The target is a PBP domain-containing protein from Oceanospirillales, possibly a single domain of it: MHPIWRSLPLILLLMLLTRSGALYAEQTQIIAHPGVPVSYLSFQQLKAIFTSKQSVWPTGERISLFVLPASHPLQKAFCAEQMRLYCYQLERSWQRLLYSGFGTPPQQVEDERQLVQKVASTPGAIGFARKDYVDTQIKIIRVR

The starting binder is an antibody Fv: VH: EVQLVESGGGLIQPGGSLRLSCAASGLTLSDYYMHWVRQAPGKGLEWVSVLVFEAFTLYADSVKGRFTISRNNSKNTLYLQMNSLRAEDTAIYYCARDKDPFFASWGQGTLVTVSS VL: DIQMTQSPSSVSASVGDRVTITCRASQGDDNLLAWYQQKPGKAPQLLIYAVKNLYSGVPPRFSGSGSGTDFTLTITSLQPEDFASYYCQQALSLPNYTFGGGTKVEIK

Predicted starting complex, target first:
């Protein structure tokens, strides 16, 4: 009796949280592992990193790229806001790397939580998240 | 079944303002890049603006600073606020959904006429 | 600036004819290109995406080809419903989003 009825308030709360989460998804920001040696990137540096044309940080540490599937709304926002590209253009650049044998394509994860977790736990990692995502285990990279 | 229905067009004097609406059904607008594309009478298609996600926007140079694209998620409606209208803004205005990577869904358009 | 040069600007043709429309981009290779059909008084409709892929419901008499900067739309047996305007479109980066000038296919 009581366990079933007590779950109804939690379901309503989850629905409200889901709705609030959608309202928070206004813009993207670039996130990195705290050990990454830079705090800002130029637009051209960001493009070079996310197209895998730049594969190391200034310290020589390898860059580990994490992204979402091209169909994911947050990935689409990243492509447009940060890269000024459609995601299919970015995917084609990565596919050319696979077929040519030059460079390493980014690692794709399924959702934002996994992306943030991978960036937080992987030295040299860079990715993106919603602007309002706050986590002390990640570094925010300013793009100028 | 995706439907996009534009409204708010009409006759306006130069320097005036209009707000166009695009009501959507069969899709959630926030899941897609949403565009405005215009076509002057007897002319070709001209891209105007895009809204991506919640707030990222880009504009054609010819309208930048005068037009603002926006969305109301609860109404599932896209808007184009057009200020400081000029005769060269006379066109049919279409809203279009970008279905990665091209415009798969279009509204029927709404006519804006800017004339003295 | 990305420029899309579409030719011819118009074509007079008869039912059953083969019609070829070309589109040249000022930049790029491996760029994705789309073709749209617009009937008089109607909104444009997506015909071909990513150079050669037919959109859902498009009859097989339409085909697209090309690479680099040169692209072609072909109608292999023109039907009465194919008399329309056709536009190519390419985007290399936002907001560099450009349509071709259009090709009107008219009955002879």

The site comprises a target loop, Arg84 to Tyr86, and nearby helical residues, including Lys76, Ala77, Ala80 and Glu81 before the loop and Tyr88, Gln89, Arg92 and Arg96 after it. Binder residues carry the prefix H: (heavy chain) or L: (light chain) and are numbered sequentially along each chain; target residues have no prefix. All structures and effects on binding described here are computed, not measured. Each design is compared with its parent sequence, the best one so far.

The first design makes the change H:P101L in CDR-H3, and predicted binding is weaker. Leucine is bulkier than proline and restrains the backbone less, but neither this design nor the starting binder is placed reliably on the target, so contacts cannot explain the result.

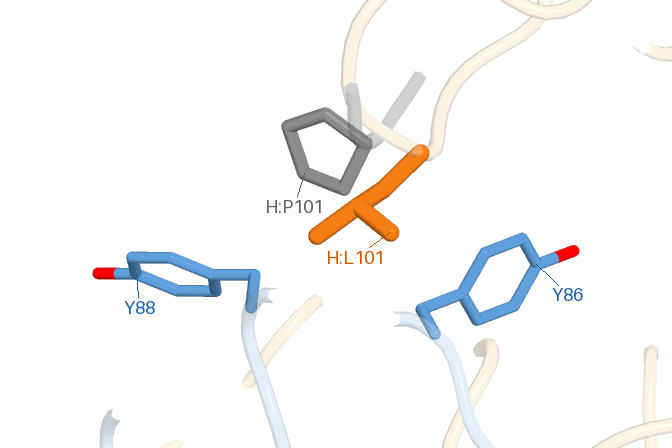
H:P101L, with the old side chain in gray, the new in orange, and target residues Tyr86 and Tyr88 in blue. In every panel, a dashed line is a polar contact in that particular model; a bond that most other predictions lack is treated as absent in the text.

Combining H:D31L in CDR-H1 with H:P101M gives a predicted loss. The pair removes a negative charge and swaps a rigid ring for a flexible side chain. The binding mode remains uncertain, and neither change can be blamed alone.

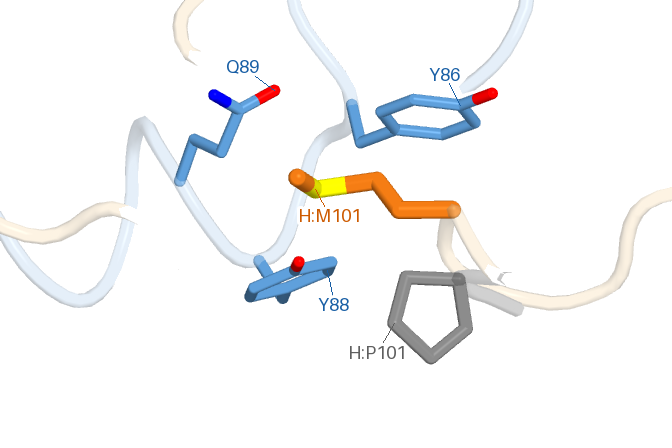
H:P101M near Tyr86, Tyr88 and Gln89, with the parent laid onto the new pose.

With H:D98L in CDR-H3, predicted affinity is lower. Leucine cannot accept the hydrogen bonds that a carboxylate can, which may matter here, although there is no dependable model of this complex to show it.

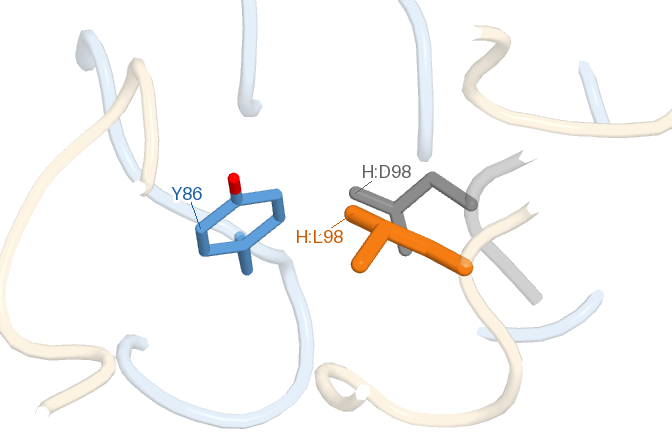
H:D98L beside Tyr86.

A design joining H:V52Y and H:F56L in CDR-H2 to L:L92I and L:L94F in CDR-L3 is predicted to bind more weakly. All four alter the size or shape of hydrophobic side chains, but the docking stays unresolved and their effects cannot be separated.

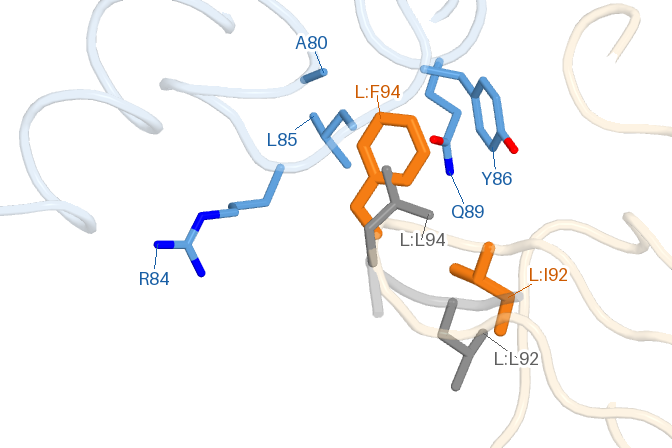
L:L94F and L:L92I near Ala80, Arg84, Leu85, Tyr86 and Gln89, with the parent laid onto the new pose.

H:F56W, paired with L:L32Y in CDR-L1, is predicted to be damaging. The added aromatic bulk does not settle the antibody into a trustworthy orientation, and the starting binder remains the parent sequence.

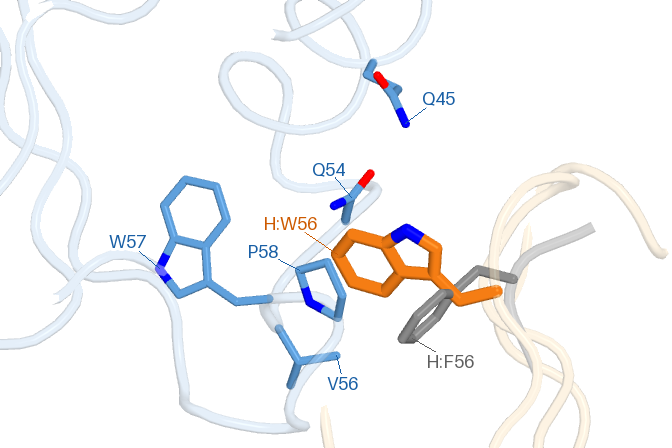
H:F56W near Gln45, Gln54, Val56, Trp57 and Pro58, with the parent superposed on the new pose.

For H:F56L together with H:D100E in CDR-H3, predicted binding is stronger. A well-defined complex now emerges. H:Leu56 rests against Ala80 and Glu81, while H:Glu100 forms a salt bridge with Lys76 and lies against Tyr86. Leucine plausibly suits the shallow surface over an alanine, and glutamate reaches one methylene further than aspartate. Neither change is isolated, and H:F56L has already appeared in a design with a predicted loss, so the credit belongs to the pair. Both are carried forward.

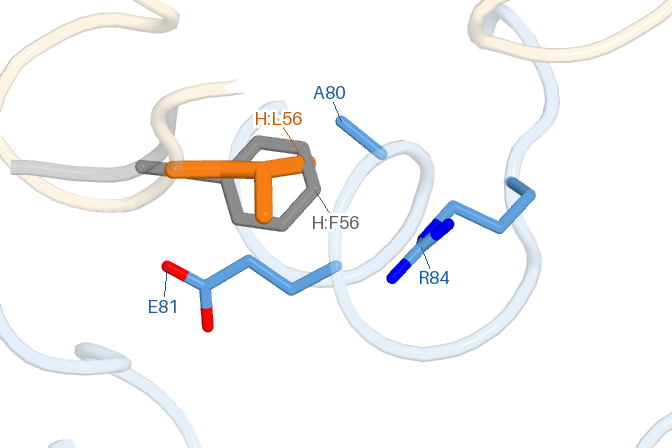
H:F56L beside Ala80, Glu81 and Arg84, with the parent superposed on the new pose.

The CDR-H2 changes H:L51I and H:L56I lower predicted affinity. In the parent sequence, H:Leu51 contacts Tyr24 and H:Leu56 covers Ala80 and Glu81; with the isoleucines, the placement becomes uncertain. Since size and hydrophobicity are nearly conserved, branching closer to the backbone may fit poorly at one or both positions.

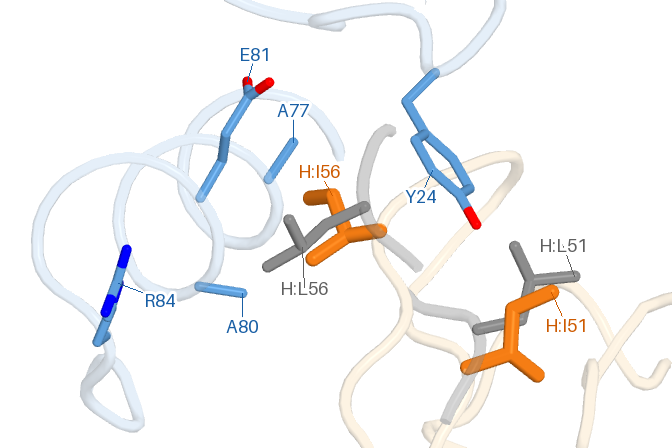
H:L56I and H:L51I with Tyr24, Ala77, Ala80, Glu81 and Arg84.

L:D30Q in CDR-L1 and L:L94G in CDR-L3 together bring a large predicted loss. L:Asp30 forms salt bridges with Arg92 and Arg96 in the parent sequence, which neutral glutamine cannot do. L:Leu94 nestles among Ala80, Arg84 and Tyr86 and shares a backbone hydrogen bond with Arg84. Glycine removes that side chain and may loosen the loop. Either change could explain why the complex is no longer well defined.

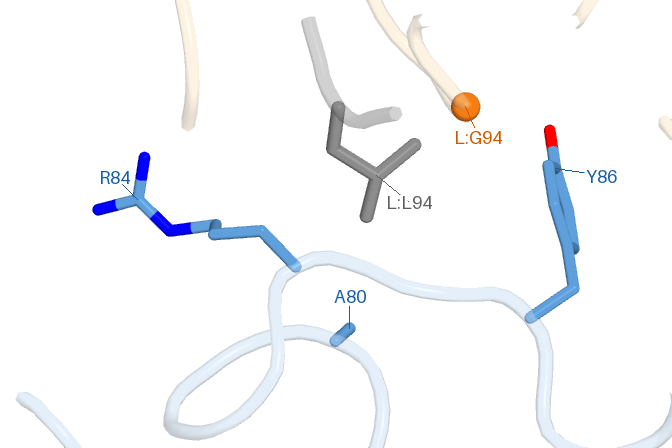
L:L94G with Ala80, Arg84 and Tyr86, the variant laid onto the parent's pose.

L:A91S in CDR-L3 is predicted to be tolerated, with binding essentially unchanged. The alanine has no consistent target contact, and the serine only grazes Tyr86 and Gln89, so its hydroxyl seems to add little. The change is not retained.

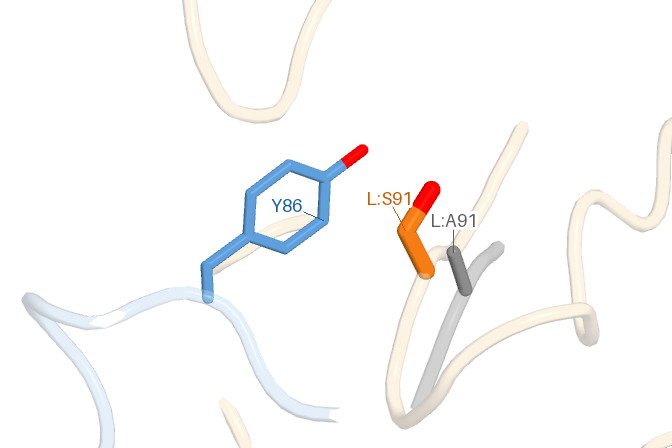
L:A91S beside Tyr86.

When H:E54D, H:A55V, H:L56N and H:P101I are combined, predicted binding is much weaker. In the parent sequence, H:Glu54 makes a backbone hydrogen bond to Gln27, H:Ala55 touches Gln27 and Glu81, and H:Pro101 sits against Tyr86 and Tyr88. The new design cannot be positioned with confidence. Putting polar asparagine where H:Leu56 covers Ala80 is one plausible cause, and crowding the two tyrosines with isoleucine is another.

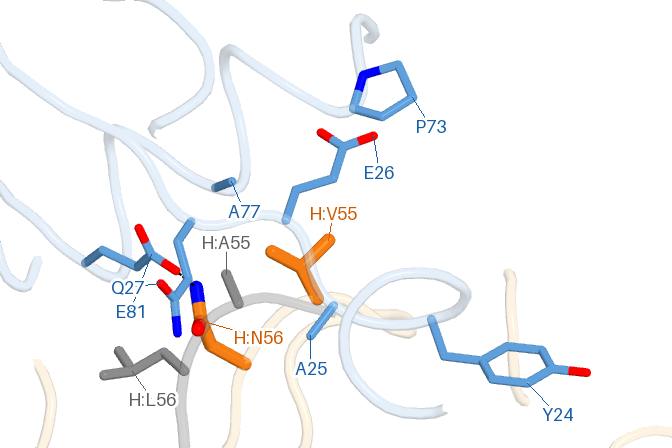
H:A55V and H:L56N near target residues including Tyr24, Gln27, Ala77 and Glu81.

A design carrying H:L51F, H:D98T, L:S93Y and L:Y97W is predicted to bind far more weakly. H:Asp98 and L:Tyr97 of the parent sequence both press against Tyr86 and hydrogen bond to it. Threonine lacks the carboxylate and tryptophan the hydroxyl, so this grip from both chains is probably disrupted. The other changes add bulk where H:Leu51 meets Tyr24 and L:Ser93 brushes Arg84, and they too may contribute to the loss of a reliable binding mode.

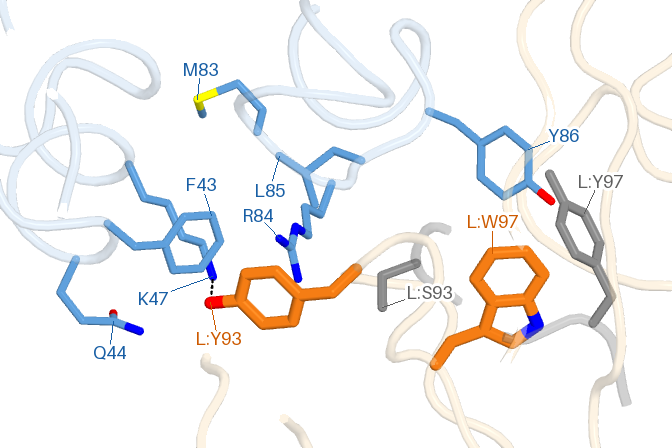
L:S93Y and L:Y97W near target residues including Met83, Arg84, Leu85 and Tyr86.

H:E54S with L:L32D produces a large predicted gain. Whereas L:Leu32 merely lies against Tyr88, L:Asp32 keeps that contact, hydrogen bonds to Tyr88 and Gln89, and forms a salt bridge with Arg92. H:Ser54 gives up the backbone hydrogen bond to Gln27 and scarcely reaches that residue. Elsewhere, H:Leu58 meets Arg84, L:Ala91 gains a backbone hydrogen bond to Gln89, and H:Leu51 leaves Tyr24. Matching a carboxylate to this polar, basic patch is the likelier explanation, though it is not tested alone. This design becomes the parent sequence.

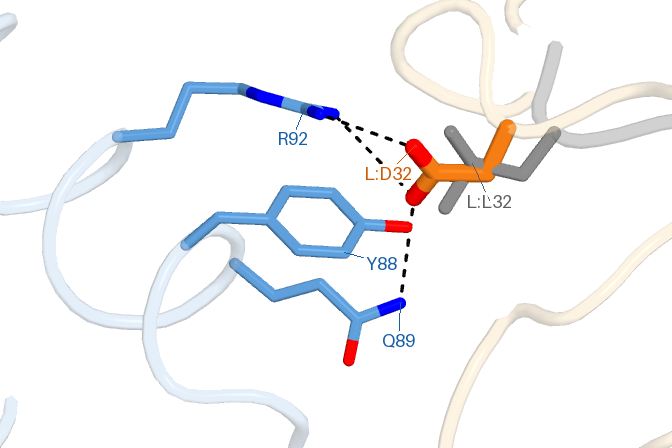
L:L32D with Tyr88, Gln89 and Arg92.

Introducing H:L56F and L:L92D makes predicted affinity much lower. The first returns a rigid aromatic ring to the position facing Ala80 and Glu81. The second puts a charge where L:Leu92 bonds to Gln89 through its backbone, an interaction that needs no carboxylate. Poor fit or the cost of burying a charge could be responsible, but the resulting model is too uncertain to distinguish them.

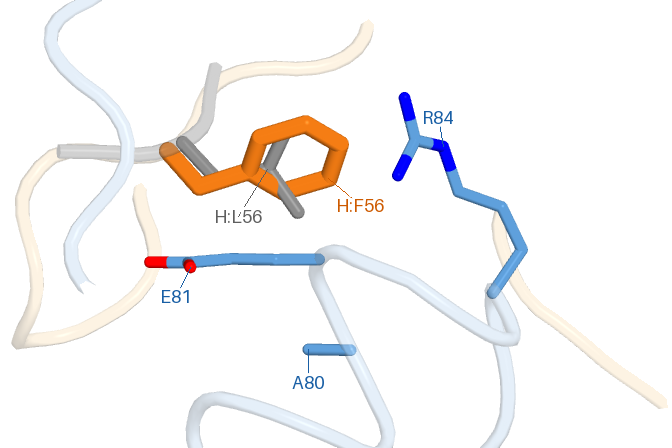
H:L56F with Ala80, Glu81 and Arg84, the variant laid onto the parent's pose.

The pairing of H:L56S and L:D32R is predicted to be severely damaging. Serine offers little of the nonpolar surface that leucine lays over Ala80, and arginine replaces the salt-bridge partner of Arg92 with a like charge. Both may contribute, and no credible docking survives.

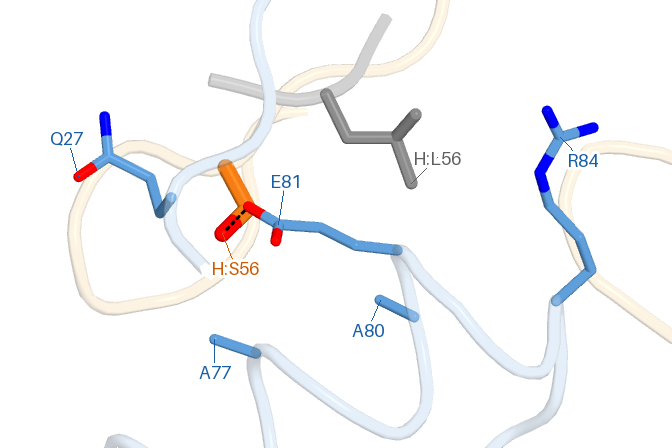
H:L56S with Gln27, Ala77, Ala80, Glu81 and Arg84.

The single change L:V51A in CDR-L2 is predicted to be advantageous. Neither valine nor alanine makes a persistent target contact, and elsewhere H:Ala55 loses its contact with Glu26. The contacts therefore do not explain the gain, which may be indirect. The change joins the parent sequence.

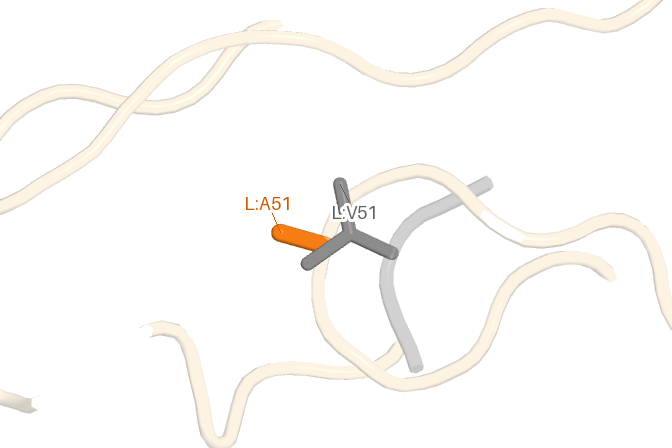
L:V51A, with no target residue close enough to be drawn.

With H:L58F, H:P101G, L:D30Y and L:P95S, the antibody is predicted to bind more tightly. H:Phe58 keeps the leucine's contact with Arg84, and an aromatic face can be a good partner for arginine. H:Phe53 shifts from Lys76 onto Ala77 and Ala80. In contrast, H:Gly101 only skims Tyr86, where proline met both Tyr86 and Tyr88, and L:Tyr30 trades the aspartate's interactions with Arg92 and Arg96 for a glancing contact with Gln89. Neither L:Pro95 nor L:Ser95 steadily engages the target. Better packing by CDR-H2 may outweigh the lost contacts, but no single change can be credited. All four are kept.

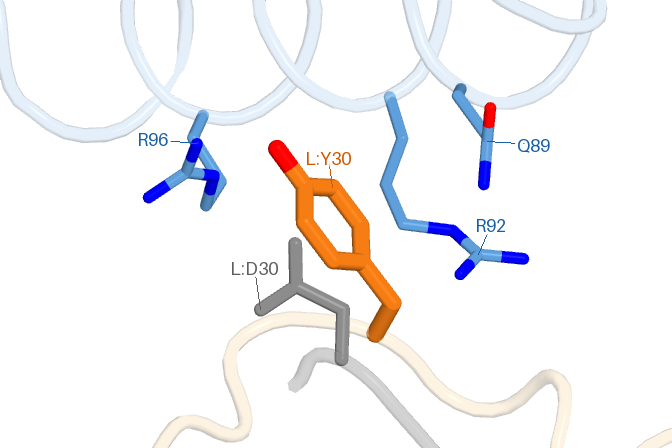
L:D30Y with Gln89, Arg92 and Arg96.

This last design is the best overall: VH: EVQLVESGGGLIQPGGSLRLSCAASGLTLSDYYMHWVRQAPGKGLEWVSVLVFSALTFYADSVKGRFTISRNNSKNTLYLQMNSLRAEDTAIYYCARDKEGFFASWGQGTLVTVSS VL: DIQMTQSPSSVSASVGDRVTITCRASQGDYNDLAWYQQKPGKAPQLLIYAAKNLYSGVPPRFSGSGSGTDFTLTITSLQPEDFASYYCQQALSLSNYTFGGGTKVEIK

It carries H:E54S, H:F56L, H:L58F, H:D100E, H:P101G, L:D30Y, L:L32D, L:V51A and L:P95S. Its predicted binding is far stronger than that of the starting binder, and its interface is modelled with confidence.

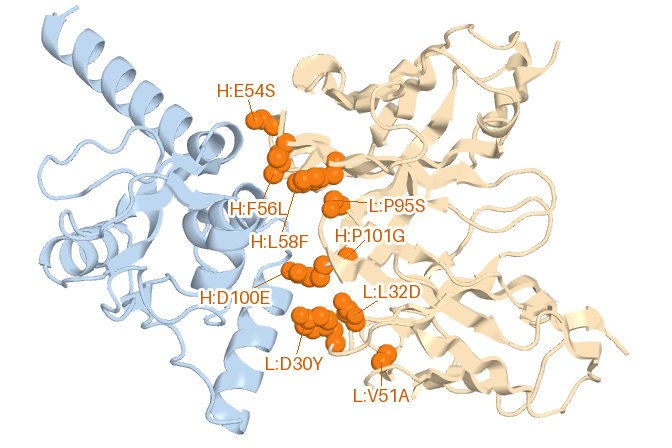
The whole final complex, with the target in pale blue, the binder in pale orange, and side chains that differ from the start as orange spheres.

The predictions favor a binder that encloses Tyr86, with hydrogen bonds from H:Asp98 and L:Tyr97 and packing from H:Tyr33 and L:Leu94. L:Leu94 also spans Ala80, Arg84 and Leu85 and pairs with the loop's backbone. On one side, Ala77, Ala80, Glu81 and Arg84 take hydrophobic cover from H:Phe53, H:Leu56 and H:Phe58. On the other, Gln89 bonds to the backbone of L:Ala91 and L:Leu92, while acidic residues face the basic helix: L:Asp29 pairs with Arg96, and L:Asp32 and H:Glu100 lie against Tyr88. Individual salt bridges appear negotiable, since those seen earlier at L:30, L:32 and H:100 are absent from the final model.

The predictions argue against removing the hydrogen-bond partners of Tyr86, stripping the side chain from L:Leu94, placing a positive charge at L:32, or putting a large aliphatic side chain at H:101. Every design that replaces H:Leu56 also shows a predicted loss. Most of these warnings are inferred from combined changes, but together they favor a well-fitted leucine over Ala80, polar partners around Tyr86, and an acidic surface toward Arg92 and Arg96.